User: A glutamine on one of the target's helices sits against both interface helices of this minibinder. The target is a PsbP C-terminal domain-containing protein from Gammaproteobacteria.

Target sequence: MRSILALLIVLYSISAQADPVKFDKYGFSIDMLDGNAGNAGAQVLQMYLPADNGFASNVNVLIQPYPGTLEDYKKLSDAQFAQLGLTIITSTISDGVLIFEYKGVVQGQNLHFYSKAIKNGNNFYLATATDSASNWSKNKGLLMKSVNSFKVP

Starting binder: MSEEERLRRAREEAERAIDALLEEALRSQPGASEERREAMRRFIERAKEAVRTMDFTPELIEAFVDRVELFLNMLFGPR

In silico complex, binder last:
């Protein structure tokens, strides 16, 4: 019995080189979808607070394949913020990571954003907190704490 | 080929790719409101404007197109 269980655990671990995502707080895990995000990248996480005044404050994580430098990724990001018509509050490289704060109207909503981007290998990982402008001062402590805690190996 | 020609071709290719992103986004969301459709069109037009005017290398233009797709999906993905 134990030998069969140990073999299954080992096979599960070996076959999960596309390893499962684990959520210890809630006690579950799920295998990743079998496939690559493609050249454009992917959103791999979205977390919501309860909606307040018609907006659910959230944190997401995006992955973009890109072998370029932090400086080049900053240029891409600044261009994207300008392309969205957003106001850049902060765009800086600090301790080897990118920190962005920006705001403006998206889809008719006045939003506030805070992002941390990290290069690891040939990928950039971008954690972003989003809230309505009216809720930002209430929620920013929780949202920024979440984004600031983002790490990659 | 000259650097000017490489840049011109990269911009033209990027604009075609960005237009294709809009076509796919609209096709994938036939129930989207007209307001949402207009917002997607504005997003795409501003992306094309950026491609035409920004001081980018051809390689950075390609990366910008990938970034546009990523953010299009984040902001305007199915709900």

How do they meet?

Expert: All structures here are computed, and every gain, loss or tie is likewise an estimate rather than a measurement. That glutamine is Gln83, touched by Phe43, Arg46 and Ala47 of binder helix 2 and Phe64 of helix 3. Further along, binder Leu60 rests against target Asp72, Lys75 and Leu76.

User: What happens if the binder's arginine 46 goes to proline and leucine 60 to isoleucine?

Expert: This step is predicted to be harmful, so the starting design remains the current lead. Arg46 hydrogen-bonds to the backbone of target Gln83. Proline cannot supply that bond and may bend helix 2, but the variant has no reliable placement to inspect.

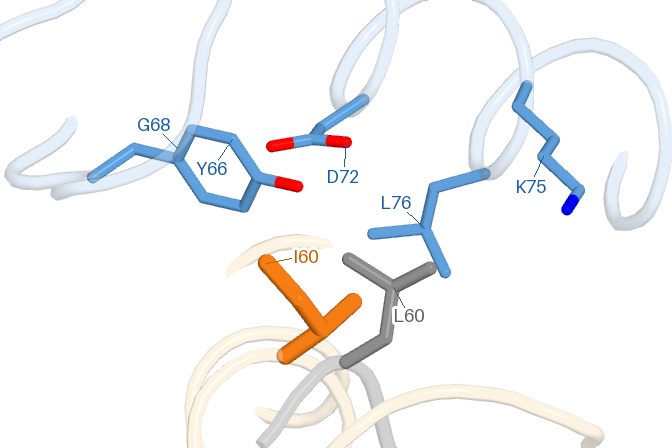
Leucine 60 to isoleucine near target Asp72, Lys75 and Leu76, with old side chains gray, new ones orange and target residues blue. Only one of the repeated predictions is pictured each time, with dashes for its possible hydrogen bonds; the text goes by what most predictions agree on, which may be fewer bonds.

User: And valine 68 to serine with phenylalanine 71 to leucine?

Expert: That makes a better predicted binder, which becomes the current lead. Valine only grazed target Gln80, whereas Ser68 hydrogen-bonds to Gln83, plausibly a good match of polar groups. Leu71 keeps target Gln80 and trades Leu62 and Leu126 for Leu8. The binder also shifts and loses hydrogen bonds elsewhere, so neither swap can take sole credit.

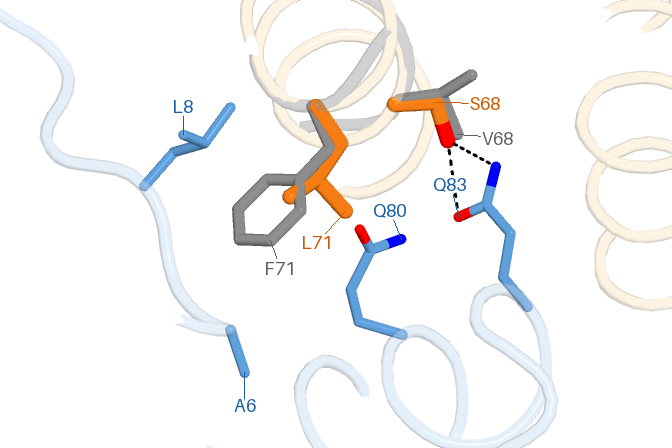
Valine 68 to serine and phenylalanine 71 to leucine near target Leu8, Gln80 and Gln83, with the old binder overlaid on the new pose.

User: What about phenylalanine 43 to tyrosine, alanine 47 to glycine and arginine 67 to methionine?

Expert: Together they are predicted to be very helpful, and all carry forward. Tyr43 adds a backbone hydrogen bond with target Gln83 and reaches Leu84, while Gly47 hardly meets Gln83. Met67 lies against target Leu76 and Gln80 as arginine did, and an uncharged chain may suit that leucine better. Binder Arg46 also gains target Gly85, and binder Asp55 a backbone hydrogen bond with Lys75.

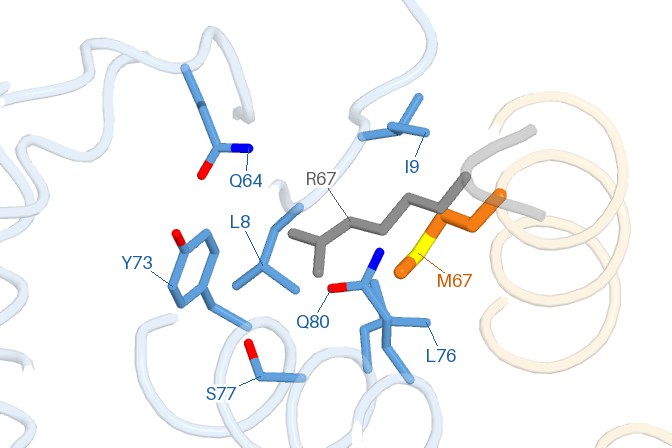
Arginine 67 to methionine near target Leu76 and Gln80.

User: How about glycine 47 to lysine, leucine 60 to valine and phenylalanine 64 to methionine?

Expert: The result is a much poorer predicted binder, with no dependable docking. Valine could be too short for Leu60's place, and methionine lacks the ring that covers target Ala79 and Gln83. Lysine might also crowd Gln83, though these are only inferences.

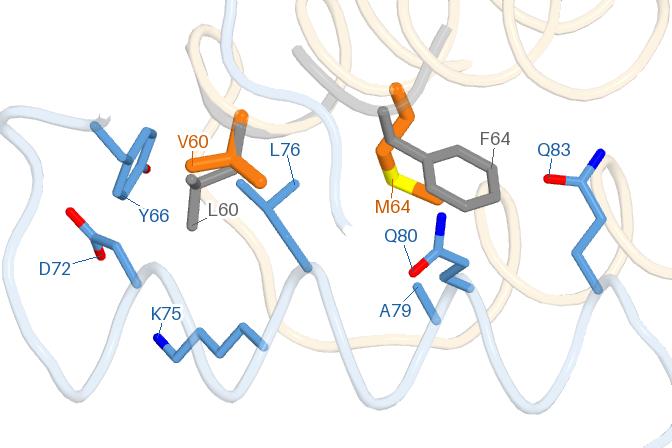
Leucine 60 to valine and phenylalanine 64 to methionine, overlaid on the earlier pose near target Leu76, Ala79 and Gln83.

User: Suppose tyrosine 43 returns to phenylalanine, methionine 67 to arginine and serine 68 to valine?

Expert: Reverting them is predicted to be harmful. Phe43 keeps tyrosine's contacts, and Arg67 even adds target Val10 and a hydrogen bond to Gln64. Val68 touches target Gln83 but cannot hydrogen-bond through its side chain. That loss, or the charge returning beside Leu76, may be the cost.

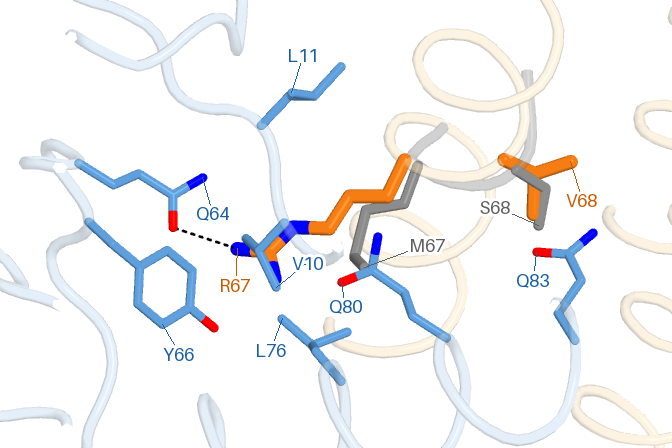
Methionine 67 to arginine and serine 68 to valine near target Gln64, Leu76 and Gln83.

User: What of alanine 63 to isoleucine with aspartate 66 to glutamate?

Expert: The pair is predicted to be helpful and enters the current lead. Ile63 meets target Leu76 as alanine did, probably covering it more fully. Glu66, a carbon longer, reaches target Ser3, where aspartate had no lasting partner.

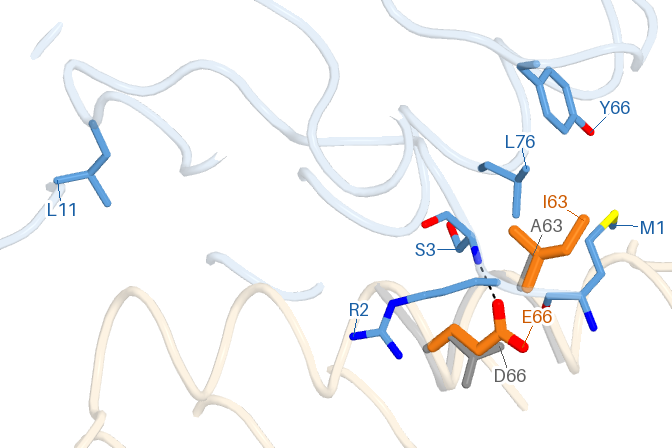
Alanine 63 to isoleucine and aspartate 66 to glutamate near target Ser3 and Leu76.

User: And arginine 46 to valine with serine 68 to tyrosine?

Expert: Predicted binding is far poorer, and the variant finds no convincing position. In this lead, both original residues hydrogen-bond to target Gln83. Valine's side chain cannot, and tyrosine may be too bulky for serine's spot.

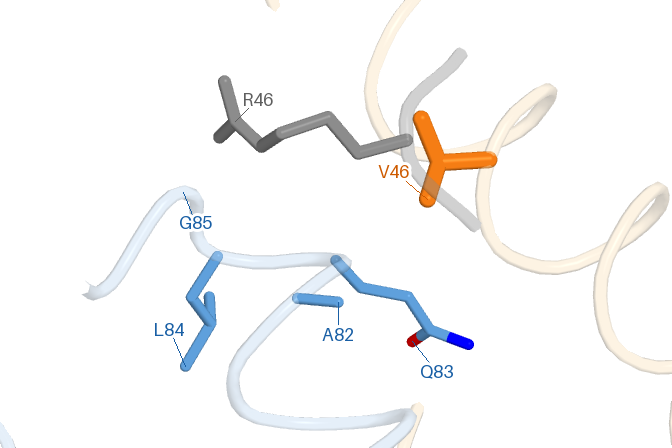
Arginine 46 to valine near target Gln83 and Gly85.

User: How do phenylalanine 56 to isoleucine and phenylalanine 64 to tyrosine fare?

Expert: They are predicted to be very harmful. Tyr64 gains hydrogen bonds to target Gln83 and the Ala79 backbone, but Ile56 keeps only Lys75, leaving Leu76 and Ala79. Binder Arg46 also loses its hydrogen bond, and Met54 its contact with target Asp78. The new polar contacts apparently cannot make up for this.

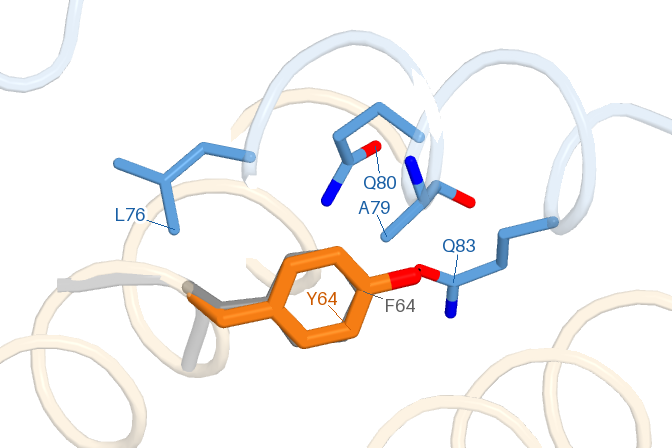
Phenylalanine 64 to tyrosine near target Ala79 and Gln83.

User: What about tyrosine 43 to leucine and aspartate 55 to arginine?

Expert: This is a much poorer predicted binder. Leu43 stays on target Gln83 but misses Leu84. Arg55 keeps the backbone hydrogen bond with target Lys75, yet replaces a salt bridge with like charges, which probably repel. The binder shifts, and Arg46's hydrogen bond goes too.

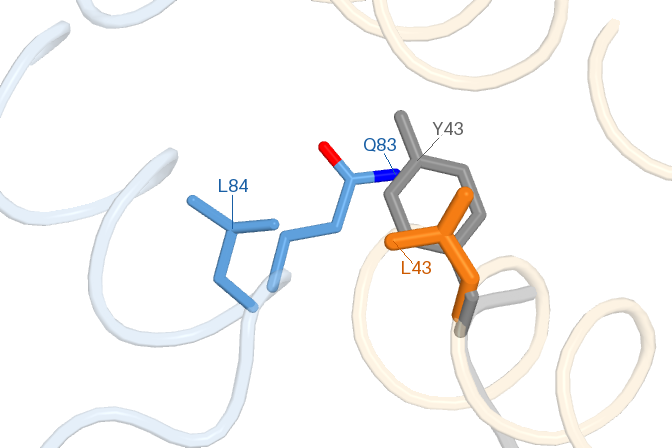
Tyrosine 43 to leucine near target Gln83 and Leu84.

User: And leucine 60 to isoleucine with serine 68 to threonine?

Expert: These conservative swaps are predicted to be very harmful. Ile60 trades target Lys75 for Tyr66, while Thr68 keeps the hydrogen bond to Gln83. Binder Arg46 loses its bond, and Met54 leaves target Asp78. Both new residues branch close to the backbone, which may disturb the fit of helix 3.

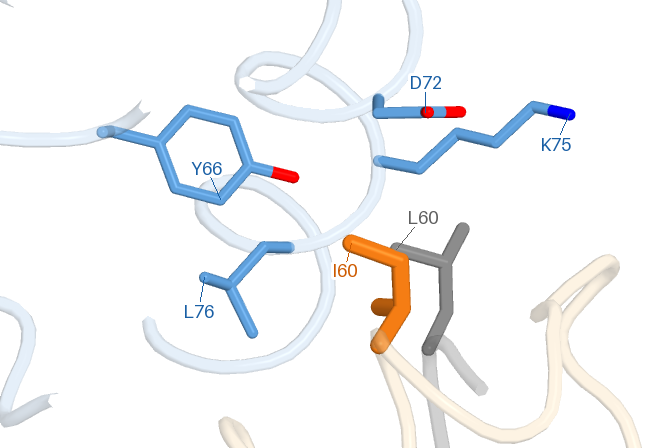
Leucine 60 to isoleucine near target Tyr66, Lys75 and Leu76.

User: What follows from tyrosine 43 to glutamine and phenylalanine 64 to arginine?

Expert: A far poorer predicted binder, with no trustworthy arrangement on the target. Both rings against target Gln83 give way to flexible polar chains, which likely cover neighbouring Leu84 and Ala79 less well.

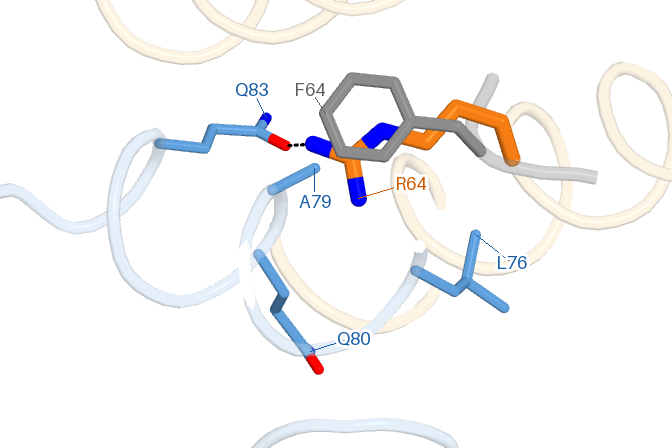
Phenylalanine 64 to arginine near target Ala79 and Gln83.

User: How about arginine 46 to glutamate and methionine 67 to leucine?

Expert: That step is predicted to be very harmful. Glu46 still touches target Gln83 but loses Gly85 and the hydrogen bond, since a carboxylate cannot donate to a backbone carbonyl. Leu67 exchanges target Leu76 for Leu5. The binder moves, and Tyr43's backbone bond disappears.

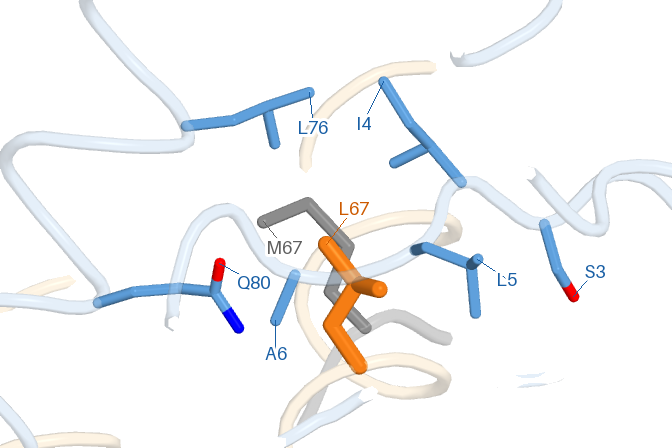
Methionine 67 to leucine near target Leu5, Leu76 and Gln80.

User: And methionine 54 to glutamine with leucine 70 to aspartate?

Expert: They are predicted to be harmless but bring no clear gain, so the current lead stands. Gln54 keeps target Ala79 and drops Asp78. Asp70 forms a salt bridge with target Arg2, where leucine had no regular contact. The effects may cancel, or each may be small.

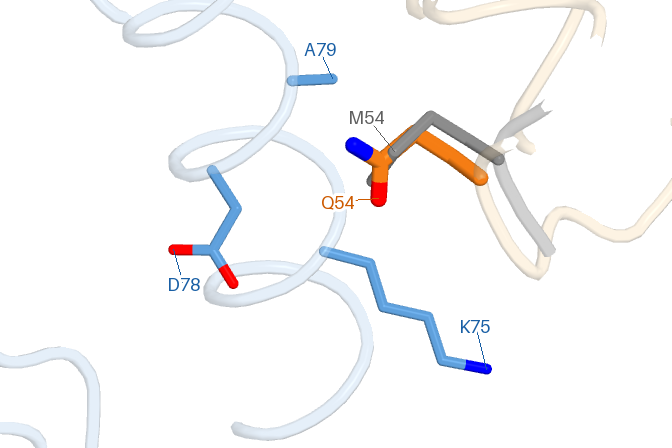
Methionine 54 to glutamine near target Asp78 and Ala79.

User: What about isoleucine 63 to alanine and glutamate 66 to isoleucine?

Expert: The variant is a poorer predicted binder. Ala63 still touches target Leu76 with less nonpolar surface, and Ile66 meets Arg2 instead of Ser3. This fits a benefit from bulk at 63, though that swap is never made alone.

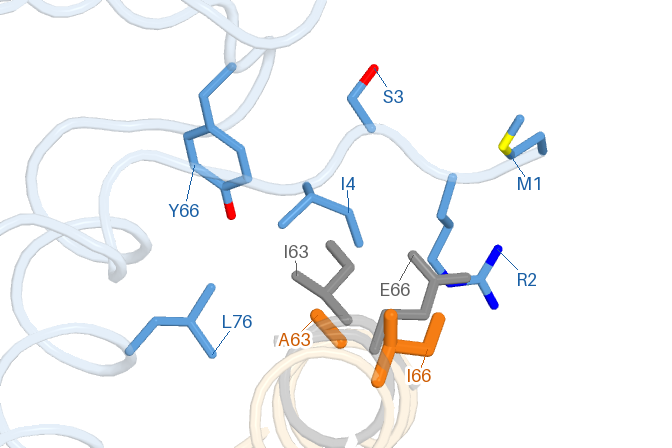
Isoleucine 63 to alanine and glutamate 66 to isoleucine near target Arg2, Ser3 and Leu76.

User: And arginine 46 to histidine with aspartate 55 to glutamine?

Expert: Here the predicted harm is large. His46 preserves the hydrogen bond to target Gln83 but misses Gly85, and neutral Gln55 gives up the salt bridge with Lys75. Binder Tyr43 also loses its backbone bond. Keeping the hydrogen bond at 46 seems insufficient by itself.

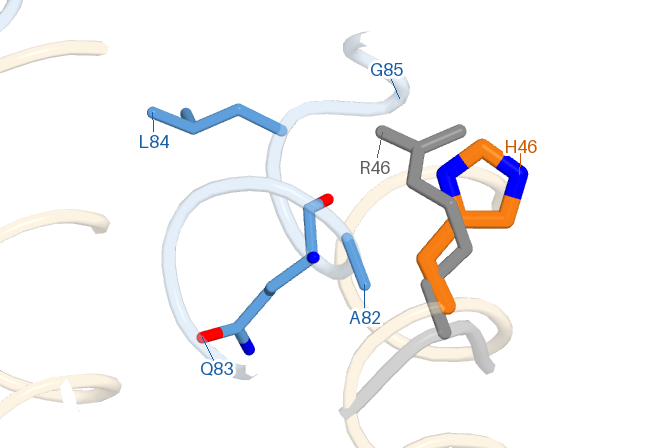
Arginine 46 to histidine near target Gln83 and Gly85.

User: What happens with leucine 60 to arginine and leucine 71 to tyrosine?

Expert: They give a much poorer predicted binder that cannot be placed with confidence. Arginine would bring positive charge beside target Lys75 and Leu76, and tyrosine might crowd the space Leu71 now fills against target Gln80 and Leu84.

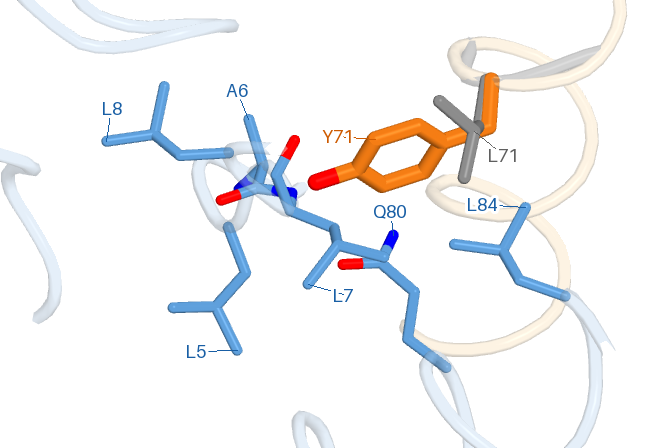
Leucine 71 to tyrosine, overlaid on the earlier pose near target Gln80 and Leu84.

User: How about arginine 46 to valine, isoleucine 63 to valine and leucine 71 to methionine?

Expert: The combination is predicted to be very harmful. Val46 touches target Gln83 without the hydrogen bond or Gly85. Val63 keeps target Leu76, and Met71 trades Gln80 for Leu7. Losing arginine's reach is a plausible cause, though the other swaps may contribute.

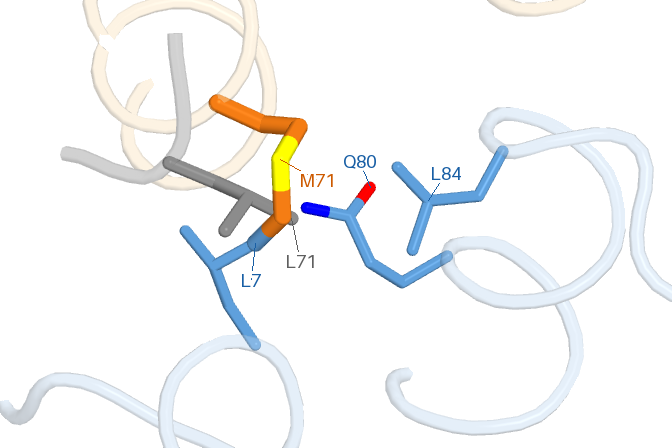
Leucine 71 to methionine near target Leu7, Gln80 and Leu84.

User: And arginine 46 to isoleucine with glutamate 66 to valine?

Expert: This is a far poorer predicted binder. Ile46 lies against target Ala82 and Gln83 without a hydrogen bond, Val66 loses Ser3, and the binder shifts. Short nonpolar chains seem unable to stand in for these long charged ones.

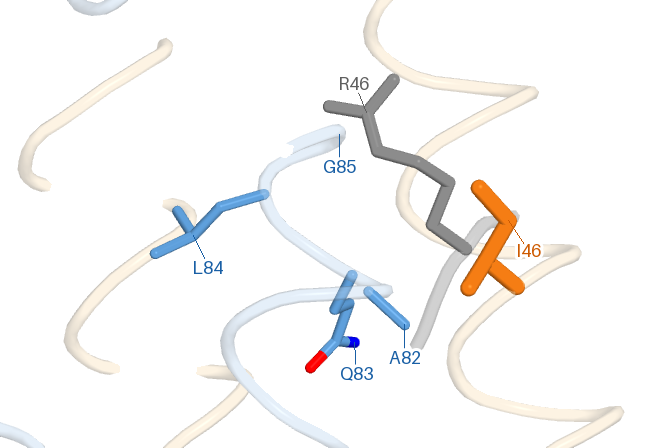
Arginine 46 to isoleucine near target Ala82, Gln83 and Gly85.

User: Which design comes out best?

Expert: The lead formed when Ile63 and Glu66 join Tyr43, Gly47, Met67, Ser68 and Leu71. It is a far better predicted binder than the start, with a confidently modelled interface.

Its sequence: MSEEERLRRAREEAERAIDALLEEALRSQPGASEERREAMRRYIERGKEAVRTMDFTPELIEIFVEMSELLLNMLFGPR

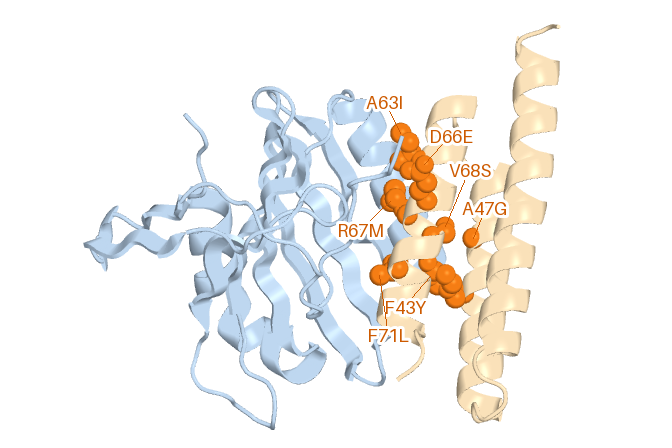
The whole final complex, with the target pale blue, the binder pale orange and side chains that differ from the start as orange spheres.

User: What does this target want from a binder?

Expert: The predictions favor surrounding target Gln83 with rings at binder positions 43 and 64, a long hydrogen-bond donor in Arg46 and a small hydroxyl in Ser68. Around target Leu76, they favor nonpolar cover from Phe56, Leu60, Ile63 and Met67, with acidic Asp55 facing Lys75. Binder Leu71 covers target Gln80 and Leu84, while Glu66 reaches Ser3. Positions 54 and 70 appear more tolerant.

Because the swaps come in groups, each preference is an inference. The predictions argue against replacing Arg46 or Leu60, removing the negative charge at 55, enlarging Ser68, or giving up the rings at 43, 56 and 64, even when new contacts appear in exchange.